Mutational analysis of an antibody Fv designed against an HD domain-containing protein

The starting design was an antibody Fv modelled against a largely helical surface of an HD domain-containing protein from Actinomycetes. All structures and binding effects described here were computed, and none were measured.

Target sequence: MAEIERARDLTRLVLAESIPRRWAHSQGVGRKAESVAHLLDDEASALVCAAWLHDVGYAPDLVVTGMHQLDGARYLRDVAGLDDLICRLVAHHSCAFIEGRNRGLADELASEFPPVGGLASHAITYADMTTTPDGDPVEVEQRLAEILSRYGDGHLVAESIREASPLIIDSVQVINTALAER

Starting design: VH: EVQLVESGGGLVQPGGSLRLSCAASGFRLILFQINWVRQAPGKGLEWVGEIKTFFLRGTTHYAESVKGRFTISRDDSKNSLYLQMNSLKTEDTAVYYCARNQEHPIMDPNGKLTPPPWGQGTTVTVSS VL: DIVMTQTPLSLSVTPGQPASISCKSSQSLLRNNGKDYLNWVLQKPGQSPQRLIYEASNRDSGVPDRFSGSGSGTDFTLKISRVEAEDVGVYYCMQTKKHLTFGQGTKLEIK

A model of the two together, with the target as the first chain:
């Protein structure tokens, strides 16, 4: 509980003034992660922290490569001093390895942040990809359409998301199935 | 541009006090760990102390040679860091630098990658 | 504190010849994530320190490729494949695993 509160406070500090819309989004993603945290055991706290923090790499102070998953994870690990699992979840959120490959950053991403497998990885993708830019719940198909509408054809982000879409949808289905079995 | 600028150095007698300032521009100081490092005339670099980030509650640590005499503080409204130096000794004579602690390069506002900044230094002379 | 020991403390090199500087730490600088928290810093005459190498082997932007860093754990090396006049200054290894500590410095001069 205290760790989650500190993660929320750090997210607010980083994003609220600099990128208010990302702050709104992060609140929605954090709340969504909390709503599914009961599916996890000892990884629940890390999931919720990572969900709140997942977009901090967009902040101008934190940009290095322009890949927010990597930039954010590096800051959280090396500067802010968060736990390894939190940093790895942020690094790999929403199929980051595909964007990393397309940016030429895949080796750095994988070597610095070992992938997180299992339900926690699906849950952070679920939380991010079922939350609008303004922090409201949304279906994953609408979320993907919205992301693609922001970028032109051939844009690196659009191509990455298009390639990742089946995996993102699968992650959402994994979580929805887990929720239904409860 | 991402910068750190030290000020407040000068001549002071042994036993005296002095406050150094470190002003940050181009980034928000509270988000990063900042170090004070000094260099006595003709000598190497020596760590003086640090202030940790917001997430680590801004805790401070000091080299044994200055513990109890020097205090680091931060003023977020001025985006500035301070080094209060009390009970100064001739051994404290040095150029004092503030430096941002970070592993990876930083992106400046123009999109250029640079190493994390060191200030230009401010000179403290403790002499009777 | 992590003690950093540099050798040699002084180096006089004919232009175009290689130079090598060793740095040893009293504790391993390797973290669980596989990174070495070892930096190389150059202080040119009359200037502030500036970083050349981070994570033991990564060059900062603008650093010529004649500079290379290697090593892991407790033993690290900085090599300059061909020393040029602009390389004159004092080289420090610096660890960032804990509170910053520095080697004694290696003064590089042109013979």
């Amino acid at each position: 509980m205290a760790e989650i509160e500190r993660a929320r406070d750090l997210t607010r500090l980083v994003l609220a003034e600099s990128i208010p819309r990302r702050w709104a989004h992060s609140q929605g993603v954090g709340r969504k992660a909390e709503s599914v945290a009961h599916l996890l055991d000892d990884e629940a706290s890390a999931l919720v922290c990572a969900a709140w923090l997942h977009d901090v790499g967009y902040a101008p102070d934190l940009v290095v490569t322009g890949m927010h998953q990597l930039d954010g994870a590096r800051y959280l690990r090396d500067v802010a001093g968060l736990d390894d699992l939190i940093c790895r979840l942020v690094a790999h959120h929403s199929c980051a390895f595909i964007e990393g490959r397309n940016r030429g950053l895949a080796d750095e991403l994988a070597s610095e942040f070992p992938p997180v497998g299992g339900l926690a990885s699906h849950a952070i993708t679920y939380a991010d990809m079922t939350t609008t830019p303004d922090g409201d719940p949304v279906e994953v198909e609408q979320r993907l359409a919205e992301i693609l509408s922001r970028y032109g054809d051939g844009h690196l982000v659009a191509e990455s998301i298009r390639e990742a879409s089946p995996l993102i949808i699968d992650s959402v289905q994994v979580i929805n199935t887990a929720l239904a079995e409860r | 541009e991402v910068q750190l600028v030290e000020s407040g150095g000068g001549l002071v007698q042994p036993g005296g006090s002095l406050r150094l300032s470190c002003a940050a521009s181009g980034f928000r100081l509270i988000l990063f760990q900042i170090n004070w490092v000094r260099q006595a005339p003709g000598k190497g670099l020596e760590w003086v102390g640090e202030i940790k980030t917001f997430f680590l509650r801004g805790t401070t640590h000091y080299a044994e040679s200055v513990k109890g005499r020097f205090t680091i503080s931060r003023d977020d409204s001025k985006n500035s860091l301070y080094l209060q130096m009390n009970s100064l000794k001739t051994e404290d004579t040095a150029v004092y630098y503030c430096a941002r602690n970070q592993e990876h390069p930083i992106m400046d506002p123009n999109g250029k990658l640079t190493p994390p900044p060191w200030g230009q230094g401010t000179t403290v002379t403790v002499s009777s | 504190d992590i003690v950093m020991t540099q050798t040699p403390l002084s180096l006089s090199v004919t232009p175009g010849q290689p130079a090598s500087i060793s740095c040893k730490s009293s504790q391993s600088l390797l973290r669980n994530n596989g990174k070495d928290y070892l930096n190389w810093v150059l202080q040119k005459p009359g200037q502030s320190p500036q970083r050349l190498i981070y994570e033991a082997s990564n060059r900062d932007s603008g650093v010529p490729d004649r500079f290379s860093g290697s090593g892991s754990g407790t033993d690290f090396t900085l090599k300059i494949s061909r020393v040029e006049a602009e390389d004159v200054g004092v080289y420090y290894c610096m660890q960032t695993k804990k509170h910053l500590t520095f080697g004694q410095g290696t003064k590089l001069e042109i013979k």

Residues are numbered sequentially along each chain; those marked heavy or light belong to the antibody, and all others to the target.

The heavy chain formed most of the interface. In CDR-H1, heavy Arg28 made a salt bridge with Asp61 and hydrogen bonds to the backbone of Leu13 and Val14, while heavy Leu31 and heavy Phe32 lay among these residues and Tyr75. CDR-H2 covered the helix face from Arg6 to Leu13, together with Val79, Ala80 and Leu82. CDR-H3 reached Val63, Val64 and Arg74, and light Tyr37 hydrogen-bonded to Asp78. This design served as the first lead.

1. Light p.Lys35Gln replaced a CDR-L1 lysine that grazed Glu112. According to the prediction, the binder became no better or worse at holding the target, and the starting design was kept. The glutamine rested against Glu112, suggesting that a positive charge mattered little at this peripheral site.

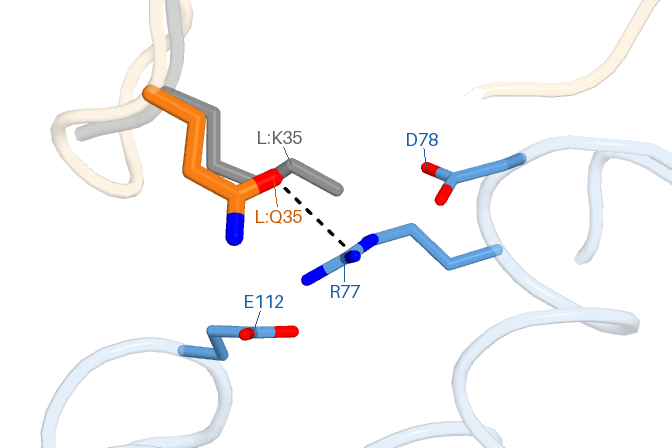
Light p.Lys35Gln is shown with the old side chain in gray, the new one in orange, and target Arg77, Asp78 and Glu112 in blue. Throughout, dashed lines are the polar contacts of just the one model drawn; the text goes by what most predictions agree on, which may be fewer bonds.

2. Heavy p.Phe54Trp enlarged a CDR-H2 ring that lay on Asp9, Leu10 and Leu13. Per the model, binding moved upward, and this variant became the current lead. Tryptophan met the same residues, and its broader ring probably covered the helical leucines more fully. The gain came although heavy Leu31 left Asp61, light Tyr37 lost its bond to Asp78, and light Arg31 approached the like-charged Arg77.

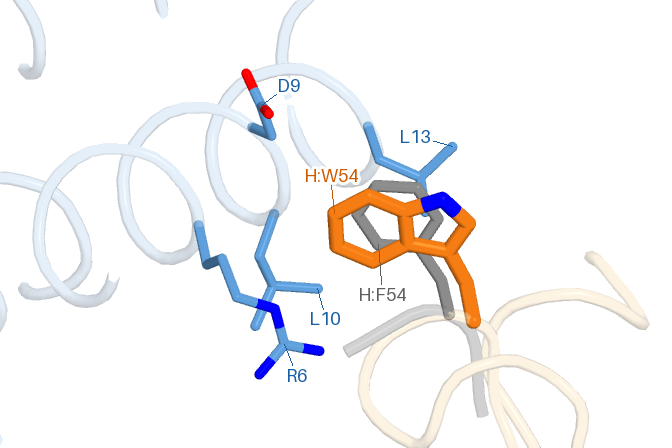
Heavy p.Phe54Trp is shown with target Arg6, Asp9, Leu10 and Leu13.

3. Heavy p.Glu103Pro replaced a CDR-H3 glutamate lying against Asp78. The variant's affinity was estimated to be close to that of the current lead, and it was not adopted. Proline kept the contact, so removing an acid from beside Asp78 apparently offered little net benefit alone.

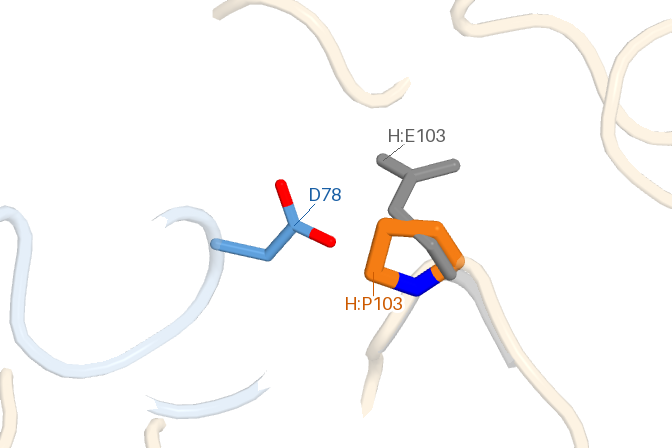
Heavy p.Glu103Pro is shown with target Asp78.

4. Heavy p.Glu103Pro + p.Ile106Val combined the same change beside Asp78 with the shortening of a CDR-H3 isoleucine that brushed Val63. Engineered into the current lead, the pair tightened predicted binding, and both mutations were carried forward. Proline again lay on Asp78, while valine made no lasting target contact. Since proline alone had been neutral, valine seemed to contribute, independently or together with it. The contacts did not reveal how.

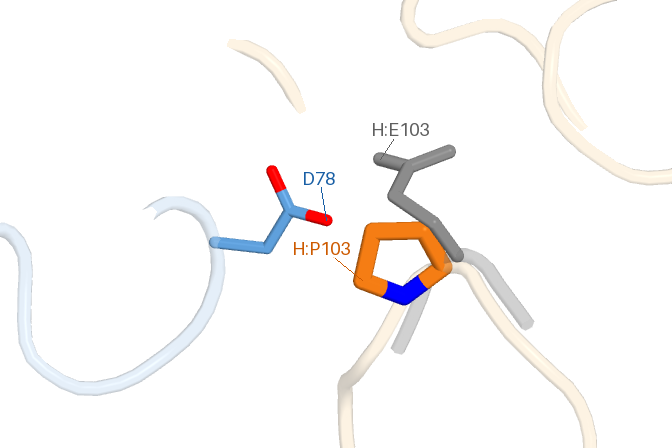
Heavy p.Glu103Pro, one mutation of the pair, is shown with target Asp78.

5. Heavy p.Leu31Met altered a CDR-H1 leucine that nestled against Leu13, Val14 and Tyr75, with a backbone hydrogen bond to the last. Computed affinity decreased sharply relative to the current lead, and leucine was retained. Methionine kept these contacts and added Leu62, but heavy Trp54 lost Leu10. The longer, unbranched chain may have fitted this hydrophobic patch less well and disturbed neighbouring packing.

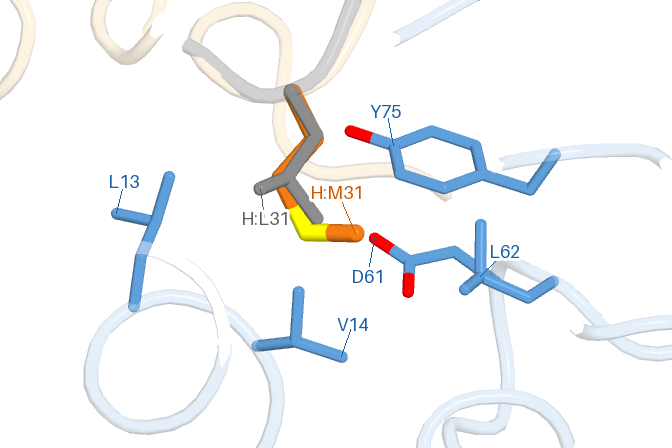
Heavy p.Leu31Met is shown with target Leu13, Val14, Asp61, Leu62 and Tyr75.

6. Heavy p.Phe32Glu put an acid in place of the CDR-H1 ring resting on Asp61 and Tyr75. The prediction had the binder holding the target far less well, and the mutation was discarded. Glutamate left both partners and only skimmed Val79, while heavy Arg28 lost its hold on Val14 and its backbone bond to Asp61. Lost aromatic packing and repulsion from Asp61 plausibly unsettled the loop.

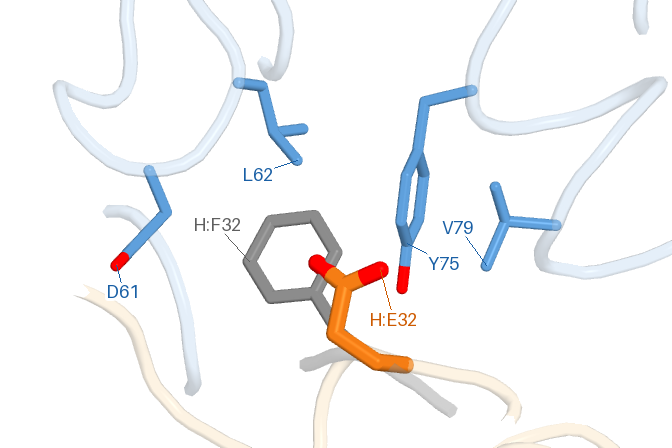
Heavy p.Phe32Glu is shown with target Asp61, Leu62, Tyr75 and Val79.

7. Heavy p.Arg57Leu removed a CDR-H2 positive charge that sat close to Arg6. Modelled binding moved downward, leaving the current lead unchanged. Leucine scarcely reached Arg6, and heavy Met107 lost Val64, although contacts with Asp61 and Arg74 were gained elsewhere. Any relief of repulsion was apparently outweighed, perhaps because a long polar side chain better suited this position.

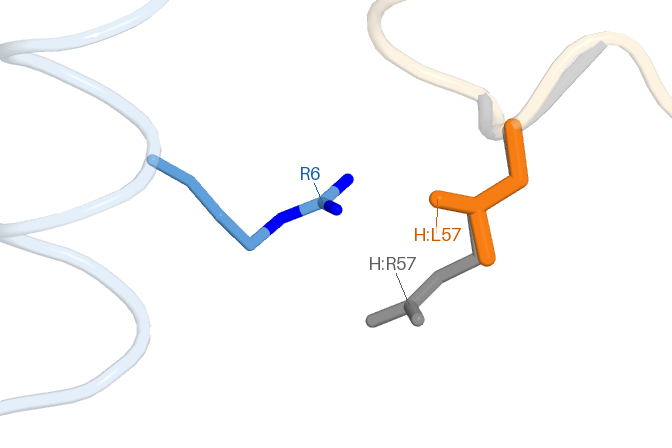
Heavy p.Arg57Leu is shown with target Arg6.

8. Heavy p.Pro103Tyr exchanged the CDR-H3 proline on Asp78 for an aromatic residue. Affinity was estimated to be lower than that of the current lead, so proline stayed. Tyrosine still contacted Asp78 and CDR-H1 gained packing on Asp61, but heavy Met107 parted from Val64. Greater bulk or a freer backbone may have shifted CDR-H3.

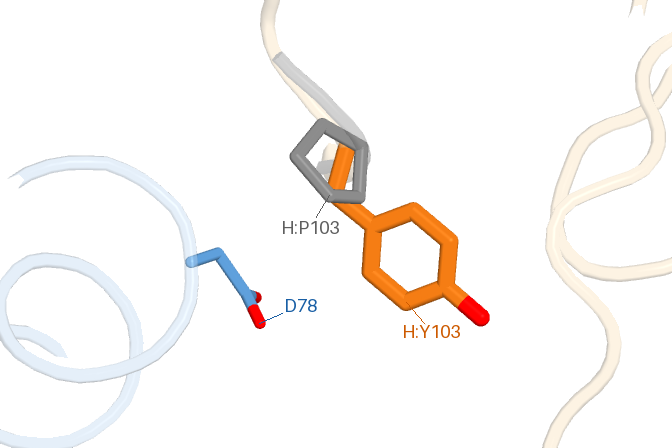
Heavy p.Pro103Tyr is shown with target Asp78.

9. Heavy p.Pro105Ile replaced a CDR-H3 proline in marginal contact with Val64. Introduced into the current lead, it greatly loosened predicted binding and was not kept. Isoleucine touched Val64 just as lightly, while heavy Leu31 gained Asp61 and light Asn33 gained Glu112. These contacts did not explain the loss; proline's constrained backbone may have maintained the loop's shape.

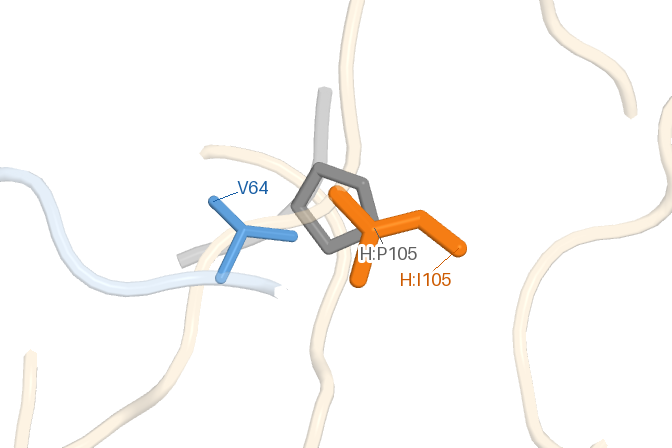
Heavy p.Pro105Ile is shown with target Val64.

10. Heavy p.Phe27Lys placed a charge where a CDR-H1 ring had grazed Asp61. Predicted affinity decreased steeply, and the current lead stood. Lysine lay against Asp61 and hydrogen-bonded to the Val63 backbone, but heavy Arg28 lost Val14, heavy Ile30 lost Leu13, and light Glu55 neared the like-charged Glu112. The phenylalanine probably helped position CDR-H1, a role that the new contacts could not replace.

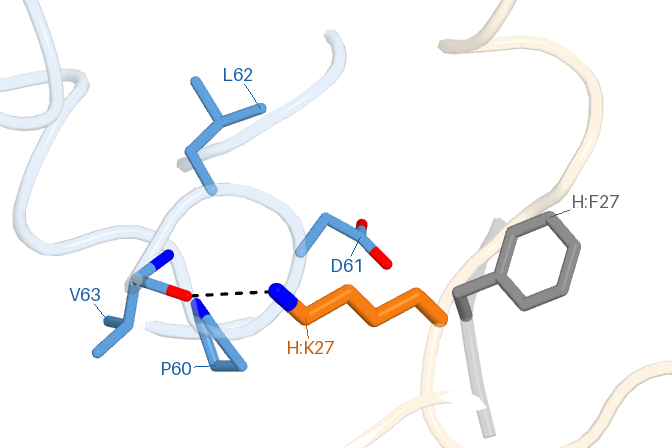
Heavy p.Phe27Lys is shown with target Pro60, Asp61, Leu62 and Val63.

11. Heavy p.Leu56Val + p.Leu113Arg changed a CDR-H2 leucine that brushed Val79 and Ala80 and a CDR-H3 leucine seated on Val64. According to the prediction, the pair made the binder worse at holding the target, and neither was retained. Valine only grazed Ala80 and arginine only grazed Val64, while light Glu55 again approached Glu112. Reduced hydrophobic contact was a likely cause, although the mutations' effects could not be separated.

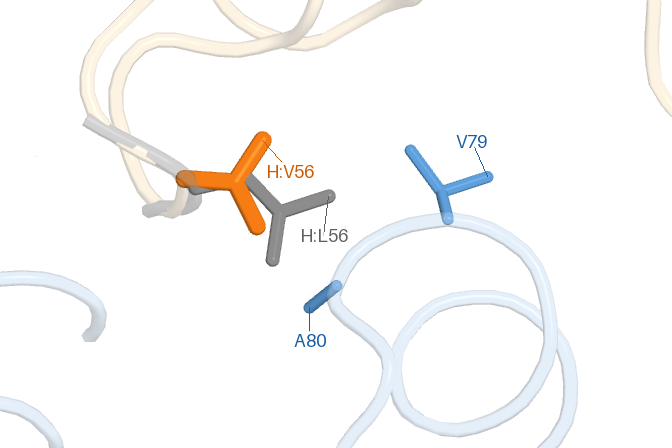
Heavy p.Leu56Val, one mutation of the pair, is shown with target Val79 and Ala80.

12. Heavy p.Thr53Ser removed a methyl group from a CDR-H2 threonine that leaned on Val79. Per the model, binding moved strongly upward, and the variant became the current lead. Serine traded that packing for a hydrogen bond to the Val79 backbone. Without the methyl group, the hydroxyl was presumably freer to approach the main chain at a suitable angle.

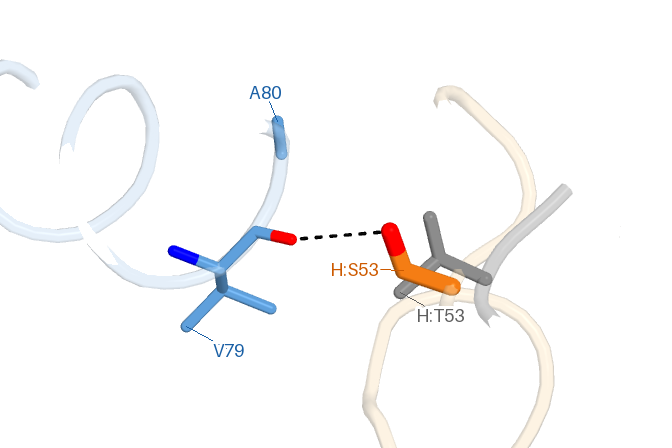
Heavy p.Thr53Ser is shown with target Val79 and Ala80.

13. Heavy p.His104Tyr + p.Lys112Glu, both in CDR-H3, replaced a histidine that lay against and hydrogen-bonded to Arg74, and a lysine without persistent target contact. Estimated affinity was lower than that of the current lead, and the pair was set aside. Tyrosine contacted Val64 and Arg74 and hydrogen-bonded to Arg77 and Glu112, while the new glutamate found no steady partner. The bond to Arg74 disappeared, however, and heavy Met107 lost Val64. These losses or the charge reversal could have been responsible.

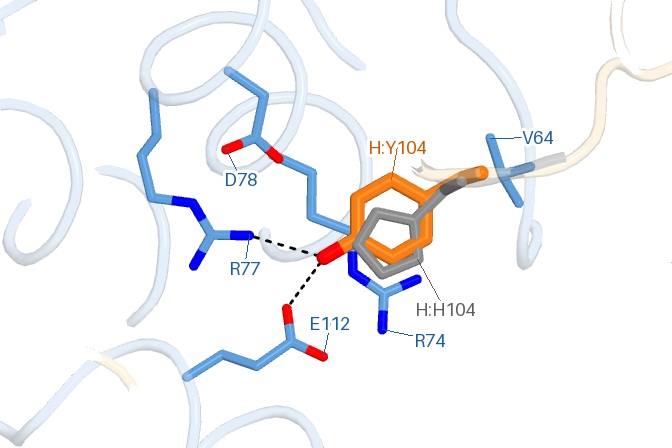
Heavy p.His104Tyr, one mutation of the pair, is shown with target Val64, Arg74, Arg77, Asp78 and Glu112.

14. Heavy p.Phe27Tyr + p.Leu113Pro altered the CDR-H1 ring, which by then rested on Asp61, and the CDR-H3 leucine on Val64. Built into the current lead, the pair loosened computed binding substantially and was not adopted. Tyrosine barely reached Asp61 and proline had no stable target contact, although the light chain gained contacts with Asp78 and Glu112. Weaker packing at either site, or a backbone distorted by proline, may have accounted for the result.

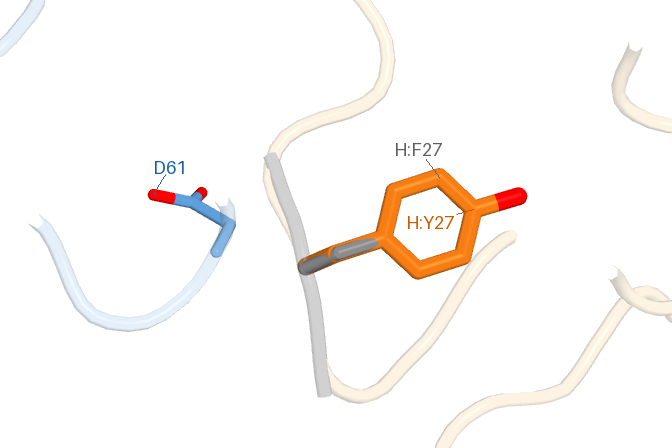
Heavy p.Phe27Tyr, one mutation of the pair, is shown with target Asp61.

The best design overall was variant 12, carrying heavy p.Thr53Ser + p.Phe54Trp + p.Glu103Pro + p.Ile106Val. It was predicted to bind far better than the starting design, and its interface was modelled with confidence.

Final design: VH: EVQLVESGGGLVQPGGSLRLSCAASGFRLILFQINWVRQAPGKGLEWVGEIKSWFLRGTTHYAESVKGRFTISRDDSKNSLYLQMNSLKTEDTAVYYCARNQPHPVMDPNGKLTPPPWGQGTTVTVSS VL: DIVMTQTPLSLSVTPGQPASISCKSSQSLLRNNGKDYLNWVLQKPGQSPQRLIYEASNRDSGVPDRFSGSGSGTDFTLKISRVEAEDVGVYYCMQTKKHLTFGQGTKLEIK

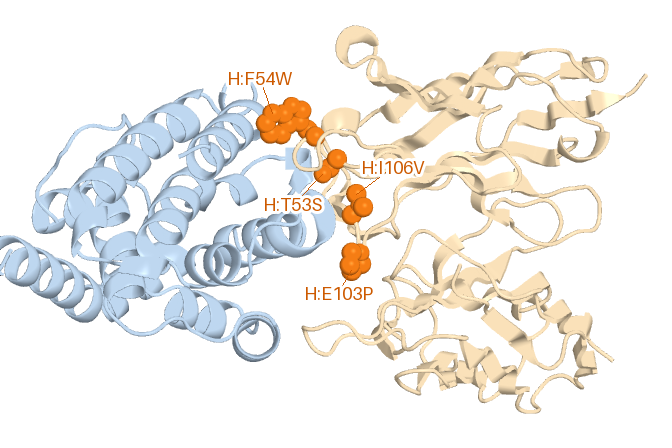
The final complex is shown with the target in pale blue, the binder in pale orange and the side chains that differ from the start as orange spheres.

Taken together, the predictions favored an interface carried by the heavy chain. In CDR-H2, they preferred a broad aromatic at heavy position 54 over Leu10 and Leu13, and a small hydroxyl residue at heavy position 53 for the Val79 backbone. In CDR-H1, they favored branched heavy Leu31 against Leu13, Val14 and Tyr75, aromatic heavy Phe32 against Asp61 and Tyr75, and heavy Phe27 alongside. Heavy Arg28, paired with Asp61, and heavy Phe55, against Leu10, Ala80 and Leu82, appeared central but were never varied. In CDR-H3, the preferred arrangement kept heavy Pro105 and combined heavy Pro103 with heavy Val106; support for heavy His104 on Arg74 and hydrophobic heavy Leu113 on Val64 came only from paired mutations. The predictions disfavored charges in place of the CDR-H1 rings, the tested replacements of the CDR-H3 prolines, and leucine in place of heavy Arg57, and they often went against variants that added contacts while displacing established packing.